The target was Heme exporter protein A from Gammaproteobacteria.

Target sequence: MPAPLQQAPLLQASQLYCERDERVLFARLDFTLHSGELVQVEGPNGAGKTTLMRSLTGLNQYFEGEVRWRGYSLAQDTTAFHAETLALGHHSGIKLPLTPTENLRWIAAARGISLHDLDARIAFSLDAVGLSGFEHQPAHTLSAGQKRRITLARLFLEPATLWVLDEPFSAIDKAGVAALEGLLGDHIQRGGAALVVTHHDLRLARPHHRLLLGQGRRGEWQWQEAVAA

Starting nanobody, numbered sequentially along its chain: EVQLVESGGGLVQAGGSLRLSCAASGSTGISAVRRWYRQAPGKQRELVASISYFGVTDYVDSVKGRFTISRDNAENTLYLQMNSLKPEDTAVYYCWDASWDFSVRSYWGQGTQVTVSS

Co-folded model of the target and the binder:
Amino acid sequence: MPAPLQQAPLLQASQLYCERDERVLFARLDFTLHSGELVQVEGPNGAGKTTLMRSLTGLNQYFEGEVRWRGYSLAQDTTAFHAETLALGHHSGIKLPLTPTENLRWIAAARGISLHDLDARIAFSLDAVGLSGFEHQPAHTLSAGQKRRITLARLFLEPATLWVLDEPFSAIDKAGVAALEGLLGDHIQRGGAALVVTHHDLRLARPHHRLLLGQGRRGEWQWQEAVAA
Amino acid sequence: EVQLVESGGGLVQAGGSLRLSCAASGSTGISAVRRWYRQAPGKQRELVASISYFGVTDYVDSVKGRFTISRDNAENTLYLQMNSLKPEDTAVYYCWDASWDFSVRSYWGQGTQVTVSS
């Protein structure tokens, strides 16, 4: 049983190709992500990092190639993928007239999250990100860092196997960076997986893969396999 | 089930320093908030300091500027650095944790004695 001794992959990207405004962002892009693995996505601004993340999560459909979740093509059915995936985009996506509690309750409803103790979980999530005492005032009254923490509270609220995080370290202080690194490490150790767009030098207990975009004008990319630190 | 074990208490002269530690074990969940409480003889247990998972801190007024709470999420350990200690800081200090396991739960340590002599 030589070839299939490892776990089956969670996410498979095969022969991805995407161009925008006559610039090839990535071409013939292949990678596989297994349980317990993290991929750090890097590259210069404009290299297609956000486009790749949107292509992988179904928010961009203008690409060639195939994405599979647990062996099943996302072109046919995305239900299981979306149920197991938490995607946090570059922008917060919060509704400024709503309180942090109302934002998380709305997101839980929109995501179809059915927790019998939802309100307790929301309070727990807001406590974790340091928003205790701010749960019930409109988001527009909060600092930029506090608003960012509403978005990050979703990591404590929503069960997910795959985390897709676009620049999650922006606008947070050193303590928050260390906490998020610890949270990522914990997620991976429990068998989760992550795709993270960041230039931050991730300090994780386990080694992680790196995907470098923008390695040439023809959509060249480089994969750097995880190595023990 | 989380178990919390405090250490680092003892006898110290006024103006001195102590560093309390609280080690957490048995948890597979992530701690949202950790706190130090204290209870002096004949008094109610009072909050001393709290710290969120993301490092946001809060302190009771009587210890601001003298005590510093910190946490190491990787080692699952909570700290309280107590400087410029006063006799009124004499109390049993308790570690407290709110963690997610299958539901949101809170846990208490058994406490460690701090005694500040004049």
């Amino acid at each position: 049983m030589p070839a299939p001794l490892q776990q089956a992959p969670l996410l498979q990207a095969s022969q991805l190709y995407c161009e925008r405004d006559e610039r090839v962002l990535f071409a013939r892009l292949d990678f596989t992500l297994h349980s317990g693995e993290l991929v750090q996505v890097e590259g210069p601004n404009g290299a297609g990092k956000t486009t790749l993340m949107r292509s992988l999560t179904g928010l961009n459909q203008y690409f060639e190639g195939e994405v599979r979740w647990r062996g099943y093509s996302l072109a046919q059915d995305t239900t299981a993928f979306h149920a197991e995936t938490l995607a946090l985009g570059h922008h917060s996506g919060i509704k400024l007239p709503l309180t942090p509690t109302e934002n998380l309750r709305w997101i839980a409803a929109a995501r179809g999250i059915s927790l019998h103790d939802l309100d307790a979980r929301i309070a727990f999530s807001l406590d974790a990100v340091g928003l205790s005492g701010f749960e019930h005032q409109p988001a527009h009254t909060l600092s930029a860092g506090q608003k960012r923490r509403i978005t990050l509270a979703r990591l404590f609220l929503e069960p997910a196997t795959l985390w897709v995080l676009d620049e999650p370290f922006s606008a947070i202080d050193k303590a928050g960076v260390a906490a998020l690194e610890g949270l990522l490490g914990d997620h991976i150790q429990r068998g989760g997986a992550a795709l993270v767009v960041t230039h931050h030098d991730l300090r994780l207990a386990r080694p992680h893969h790196r995907l470098l975009l923008g390695q040439g004008r023809r959509g060249e990319w480089q994969w750097q396999e995880a190595v023990a630190a | 089930e989380v178990q919390l074990v405090e250490s680092g208490g003892g006898l110290v002269q006024a103006g001195g320093s102590l560093r309390l530690s609280c080690a957490a074990s048995g948890s597979t969940g992530i701690s949202a908030v950790r706190r130090w409480y204290r209870q002096a003889p004949g008094k109610q247990r009072e909050l001393v300091a709290s710290i969120s998972y993301f490092g946001v801190t809060d302190y009771v007024d009587s210890v601001k500027g003298r005590f510093t709470i910190s946490r190491d999420n990787a080692e699952n350990t909570l700290y309280l650095q107590m400087n410029s200690l006063k006799p009124e800081d004499t109390a049993v200090y308790y570690c407290w944790d709110a963690s997610w396991d299958f539901s949101v739960r809170s846990y208490w340590g058994q406490g460690t004695q701090v005694t500040v002599s004049s």

Nothing was measured in a lab: every structure and every effect described here came from computational prediction.

The first variant carried G55M in the binder's CDR2, where glycine had made no consistent contact with the target. It ranked better and became the current lead. The methionine rested against the target's A175, although binder I30 lost touch with target L183. A flexible, nonpolar side chain probably covered helix surface that glycine could not reach.

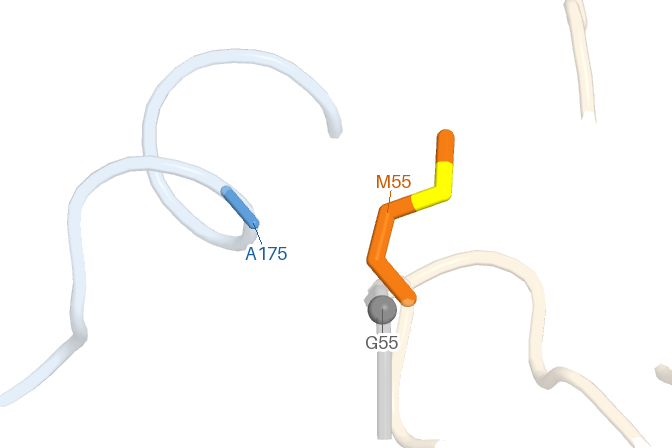
G55M beside target A175, with the old residue in gray, the new side chain in orange and the target in blue. Only one of the repeated predictions is pictured each time, with dashes for its possible hydrogen bonds; the description keeps to bonds found in a majority of the models.

Next, G29A in CDR1 was paired with W100N in CDR3. G29 had no stable partner, while W100 lay against the target's R121 and F124. The pair was predicted to be neutral and was not kept. A29 only grazed target R190, and N100 met target F156. New contacts nearby, including a salt bridge from binder R35 to target D127, may have offset the loss of the large ring.

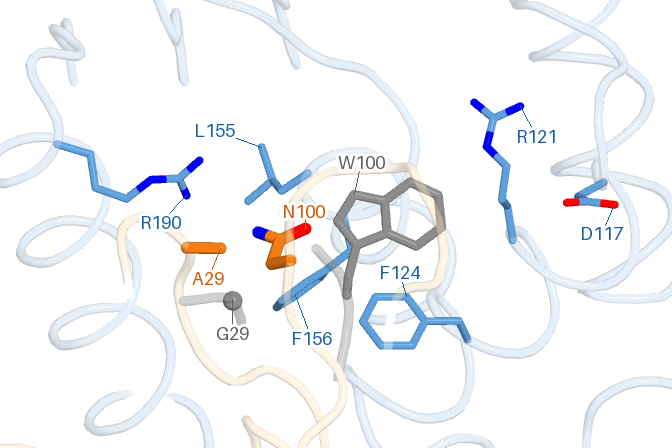
G29A and W100N, with target residues including R121, F124, F156 and R190.

F54L changed a CDR2 residue that formed a backbone-to-backbone hydrogen bond with target A128 and touched V129, R149, L152, F156, G176, A179 and L180. The mutation was predicted to be beneficial and was carried forward. Leucine preserved the bond and the contacts with V129, A179 and L180, while binder M55 now also reached A179. The smaller hydrophobic side chain may have let the loop settle more comfortably, despite touching less of the target.

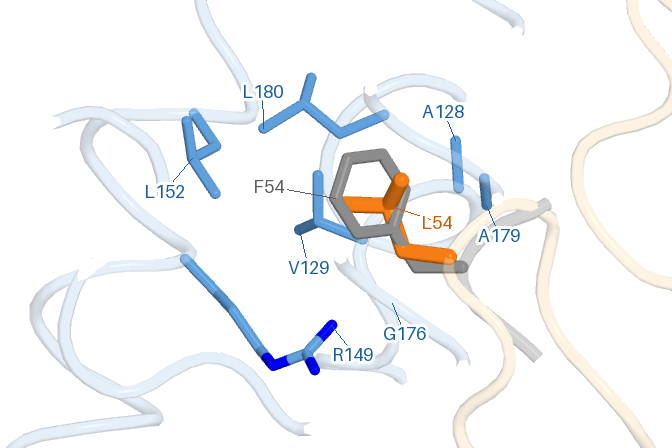
F54L among target A128, V129, R149, L152, G176, A179 and L180.

In CDR1, I30R replaced an isoleucine that leaned on the target's F156. This variant ranked worse and was dropped. Arginine left F156 and formed a salt bridge with target D186, but also approached the positively charged R190. Repulsion and the lost nonpolar contact plausibly outweighed the new ion pair.

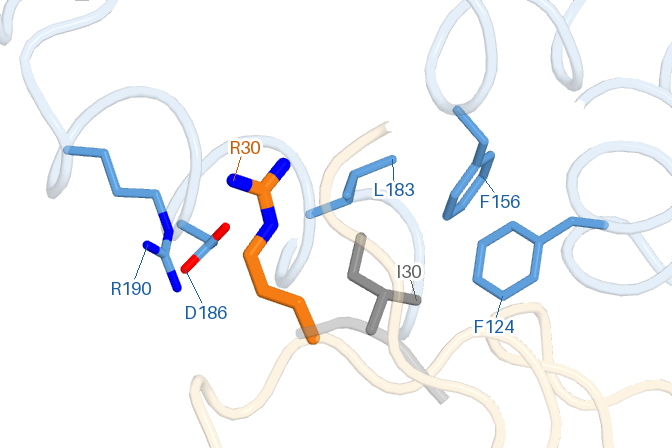
I30R with target F124, F156, L183, D186 and R190.

A98H and W100N were then combined in CDR3. A98 had only brushed the target's F124, whereas W100 by now spanned D117, A120, R121 and F124. The result was a better predicted binder, and both mutations entered the current lead. Both new side chains contacted F124, and H98 hydrogen-bonded to target D127. That bond offered a likely explanation, but neither mutation was tested alone, so the gain belonged to the pair.

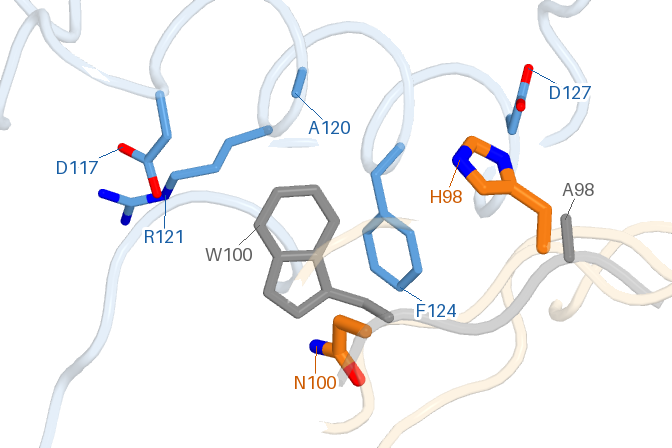
A98H and W100N with target D117, A120, R121, F124 and D127.

Another variant joined A32V in CDR1 to S99H in CDR3. A32 sat against the target's F124, D127 and A128, and S99 scarcely reached F124. It ranked far worse, leaving the current lead unchanged. H99 remained peripheral, V32 no longer touched D127, and binder H98 lost its hydrogen bond to that residue. Branched valine may have crowded a spot suited to alanine, though H99 could also have contributed.

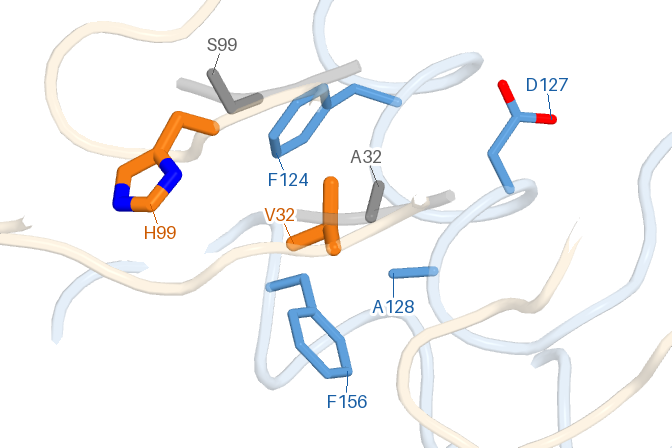
A32V and S99H with target F124, D127, A128 and F156.

S52G and V56W both altered CDR2, where S52 skimmed the target from D127 to G130 and V56 rested on G130. Together they were predicted to be strongly deleterious and were discarded. Tryptophan spread over target V129, G130 and R149, while binder L54 lost V129 and G52 only grazed D127 and A128. The bulky ring may have displaced L54, or glycine may have loosened the loop.

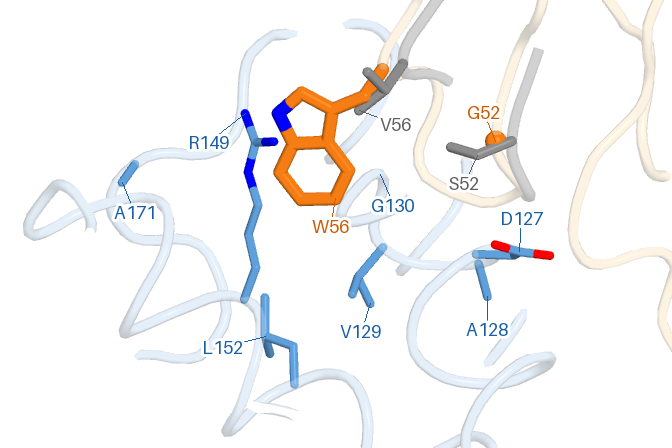
S52G and V56W with target residues including D127, A128, V129, G130 and R149.

A32Q and M55D replaced the alanine lying on target F124, D127 and A128 and the methionine covering target A175 and A179. This was a much poorer predicted binder and was not retained. Q32 touched F124 and F156 but neither D127 nor A128, and D55 made no lasting contact. Either change could have hurt: glutamine needs more room than alanine, and a short, charged aspartate is a poor match for a nonpolar patch.

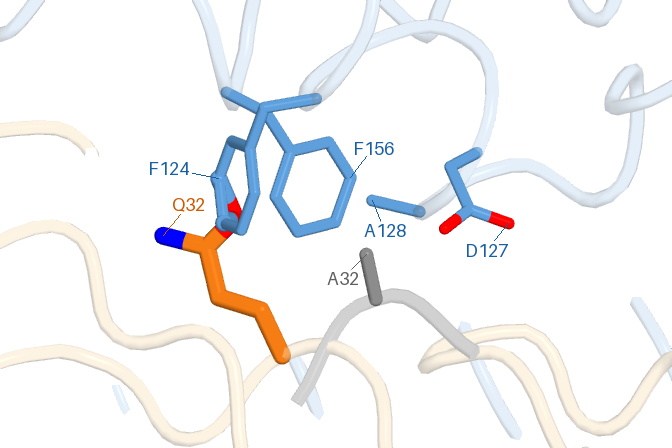
A32Q with target F124, D127, A128 and F156.

S52D came with L54F, which restored the original phenylalanine. S52 had lightly touched the target from D127 to G130, while L54 bonded to the A128 backbone and contacted V129, A179 and L180. The variant ranked far worse and was set aside. D52 gained a salt bridge with target R149 and a hydrogen bond to the G130 backbone, but F54 lacked the bond to A128, and binder V56 lost G130. Since phenylalanine had made that backbone bond earlier, the aspartate may have pulled the loop out of register.

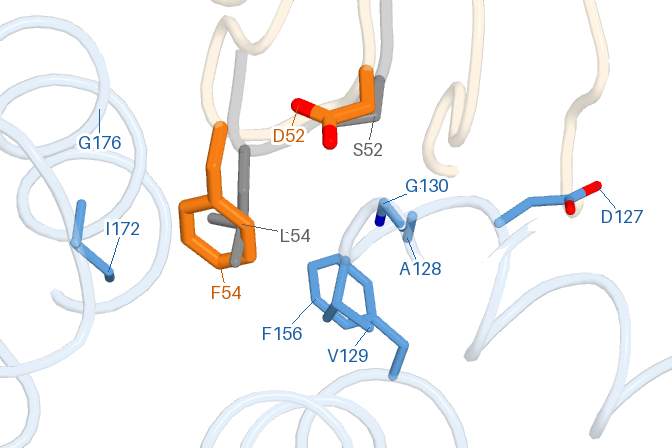
S52D and L54F with target residues including A128, V129, G130, F156 and I172.

R34M in CDR1 was tried with V104I in CDR3. R34 had no regular contact with the target, and V104 touched its F124. The combination was predicted to be beneficial and became the current lead. M34 also stayed off the interface, while I104 reached target R121 as well as F124. The longer side chain probably improved packing, although an indirect effect of M34 could not be excluded.

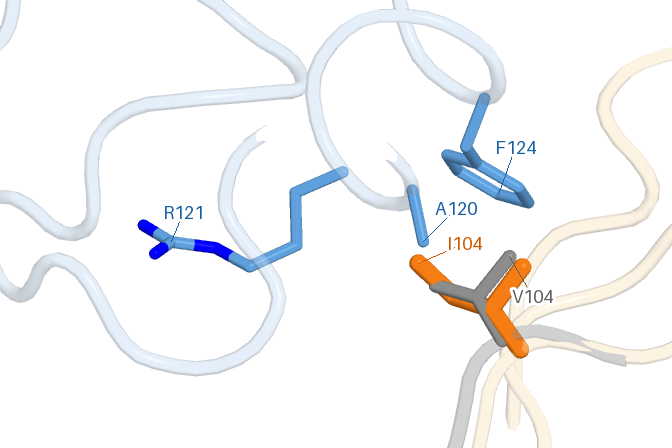
V104I with target A120, R121 and F124.

I30R then reappeared alongside S99V. In the current lead, I30 contacted the target's F124 and F156, and S99 just brushed F124. The predicted effect was neutral, and neither mutation was adopted. V99 remained marginal. R30 again paired with target D186 near R190, but this time also lay along F156 and L183. That packing might explain why arginine was tolerated here, though both the background and position 99 differed from before.

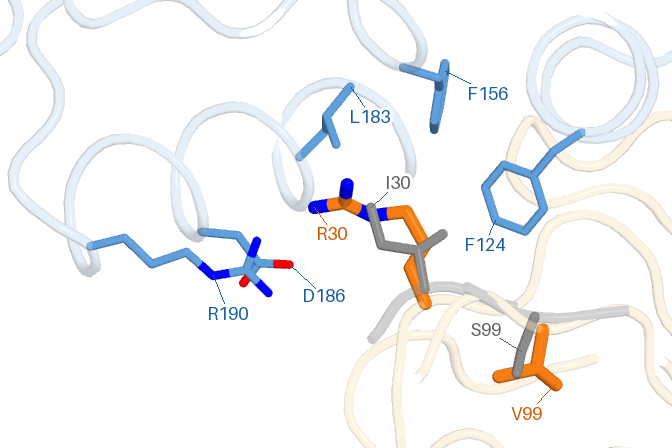
I30R and S99V with target F124, F156, L183, D186 and R190.

Y53V replaced a CDR2 tyrosine that shared a backbone hydrogen bond with target A128 and pressed against A128, F156 and L183. The mutation was predicted to be highly deleterious and was rejected. Valine still touched F156 and L183, but the bond disappeared, the binder shifted on the target, and its A32 lost D127 and A128. The large ring apparently helped position the backbone for that bond.

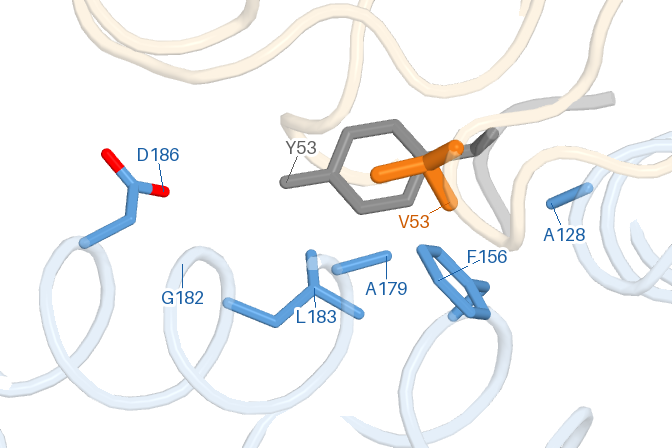
Y53V with target A128, F156, A179, G182, L183 and D186.

T28D put a negative charge in CDR1, in place of a threonine with no persistent target contact. The variant ranked about level with the current lead, which stayed in place. Aspartate found no partner either, suggesting an exposed, tolerant position.

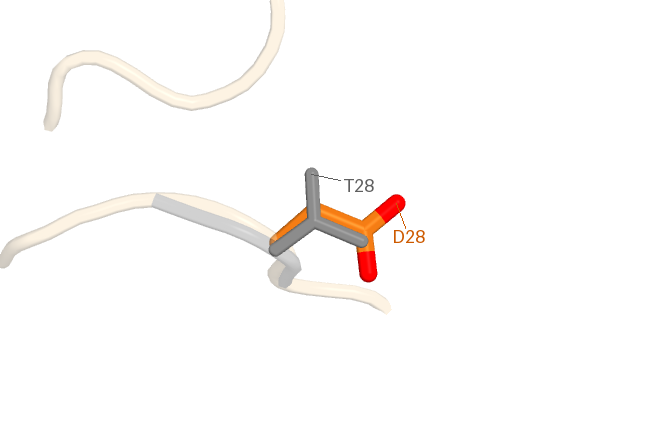
T28D, with no target residue near enough to be drawn.

A32F and H98Y were introduced together. A32 had nestled against the target's F124, D127 and A128, while H98 touched F124 and hydrogen-bonded to D127. The variant was a far poorer predicted binder and was abandoned. F32 exchanged D127 for F156, and Y98 kept F124 without the hydrogen bond. Binder I30, N100 and I104 all lost F124, as though the added bulk had pushed them away.

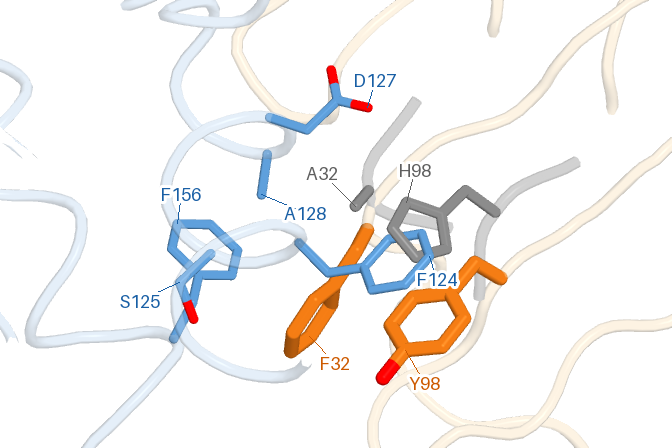
A32F and H98Y with target F124, S125, D127, A128 and F156.

H98Y was also made alone, replacing the same histidine that engaged target F124 and D127. It was predicted to be neutral and was not carried forward. Tyrosine stayed on F124 but did not bond to D127, so that bond appeared dispensable with this ring in place. The preceding large loss therefore pointed to A32F, by itself or in combination with Y98.

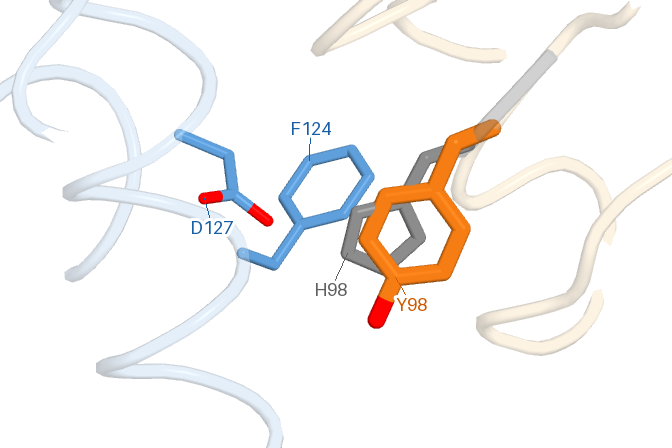
H98Y with target F124 and D127.

The best design overall carried R34M, F54L, G55M, A98H, W100N and V104I. It ranked far better than the starting nanobody, and its interface was predicted with confidence.

Final sequence: EVQLVESGGGLVQAGGSLRLSCAASGSTGISAVMRWYRQAPGKQRELVASISYLMVTDYVDSVKGRFTISRDNAENTLYLQMNSLKPEDTAVYYCWDHSNDFSIRSYWGQGTQVTVSS

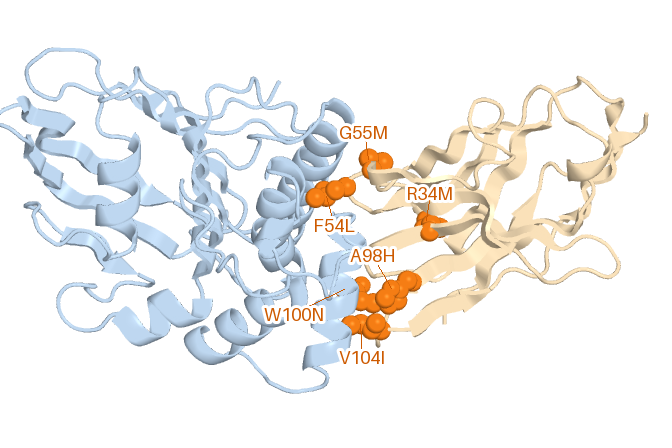
The final complex, with the target in pale blue, the binder in pale orange and the side chains that differ from the start as orange spheres.

Against this target, the predictions favored close, mostly nonpolar packing around backbone hydrogen bonds from binder positions 53 and 54 to target A128. In CDR2, that meant tyrosine at 53 against target F156 and L183, leucine rather than phenylalanine at 54 against V129, A179 and L180, and a long nonpolar side chain at 55 over A175 and A179. Around target F124, they favored a small alanine at binder position 32, isoleucines at 30 and 104, and a histidine or tyrosine ring at 98, with asparagine sufficient at 100.

The predictions argued against shrinking Y53 to valine and, on evidence from paired mutations, against enlarging A32, placing aspartate at 52 or 55, or combining glycine at 52 with tryptophan at 56. New salt bridges to target D186 or R149 came with no predicted gain, so preserving the snug packing and the backbone bonds appeared to matter more than adding charge.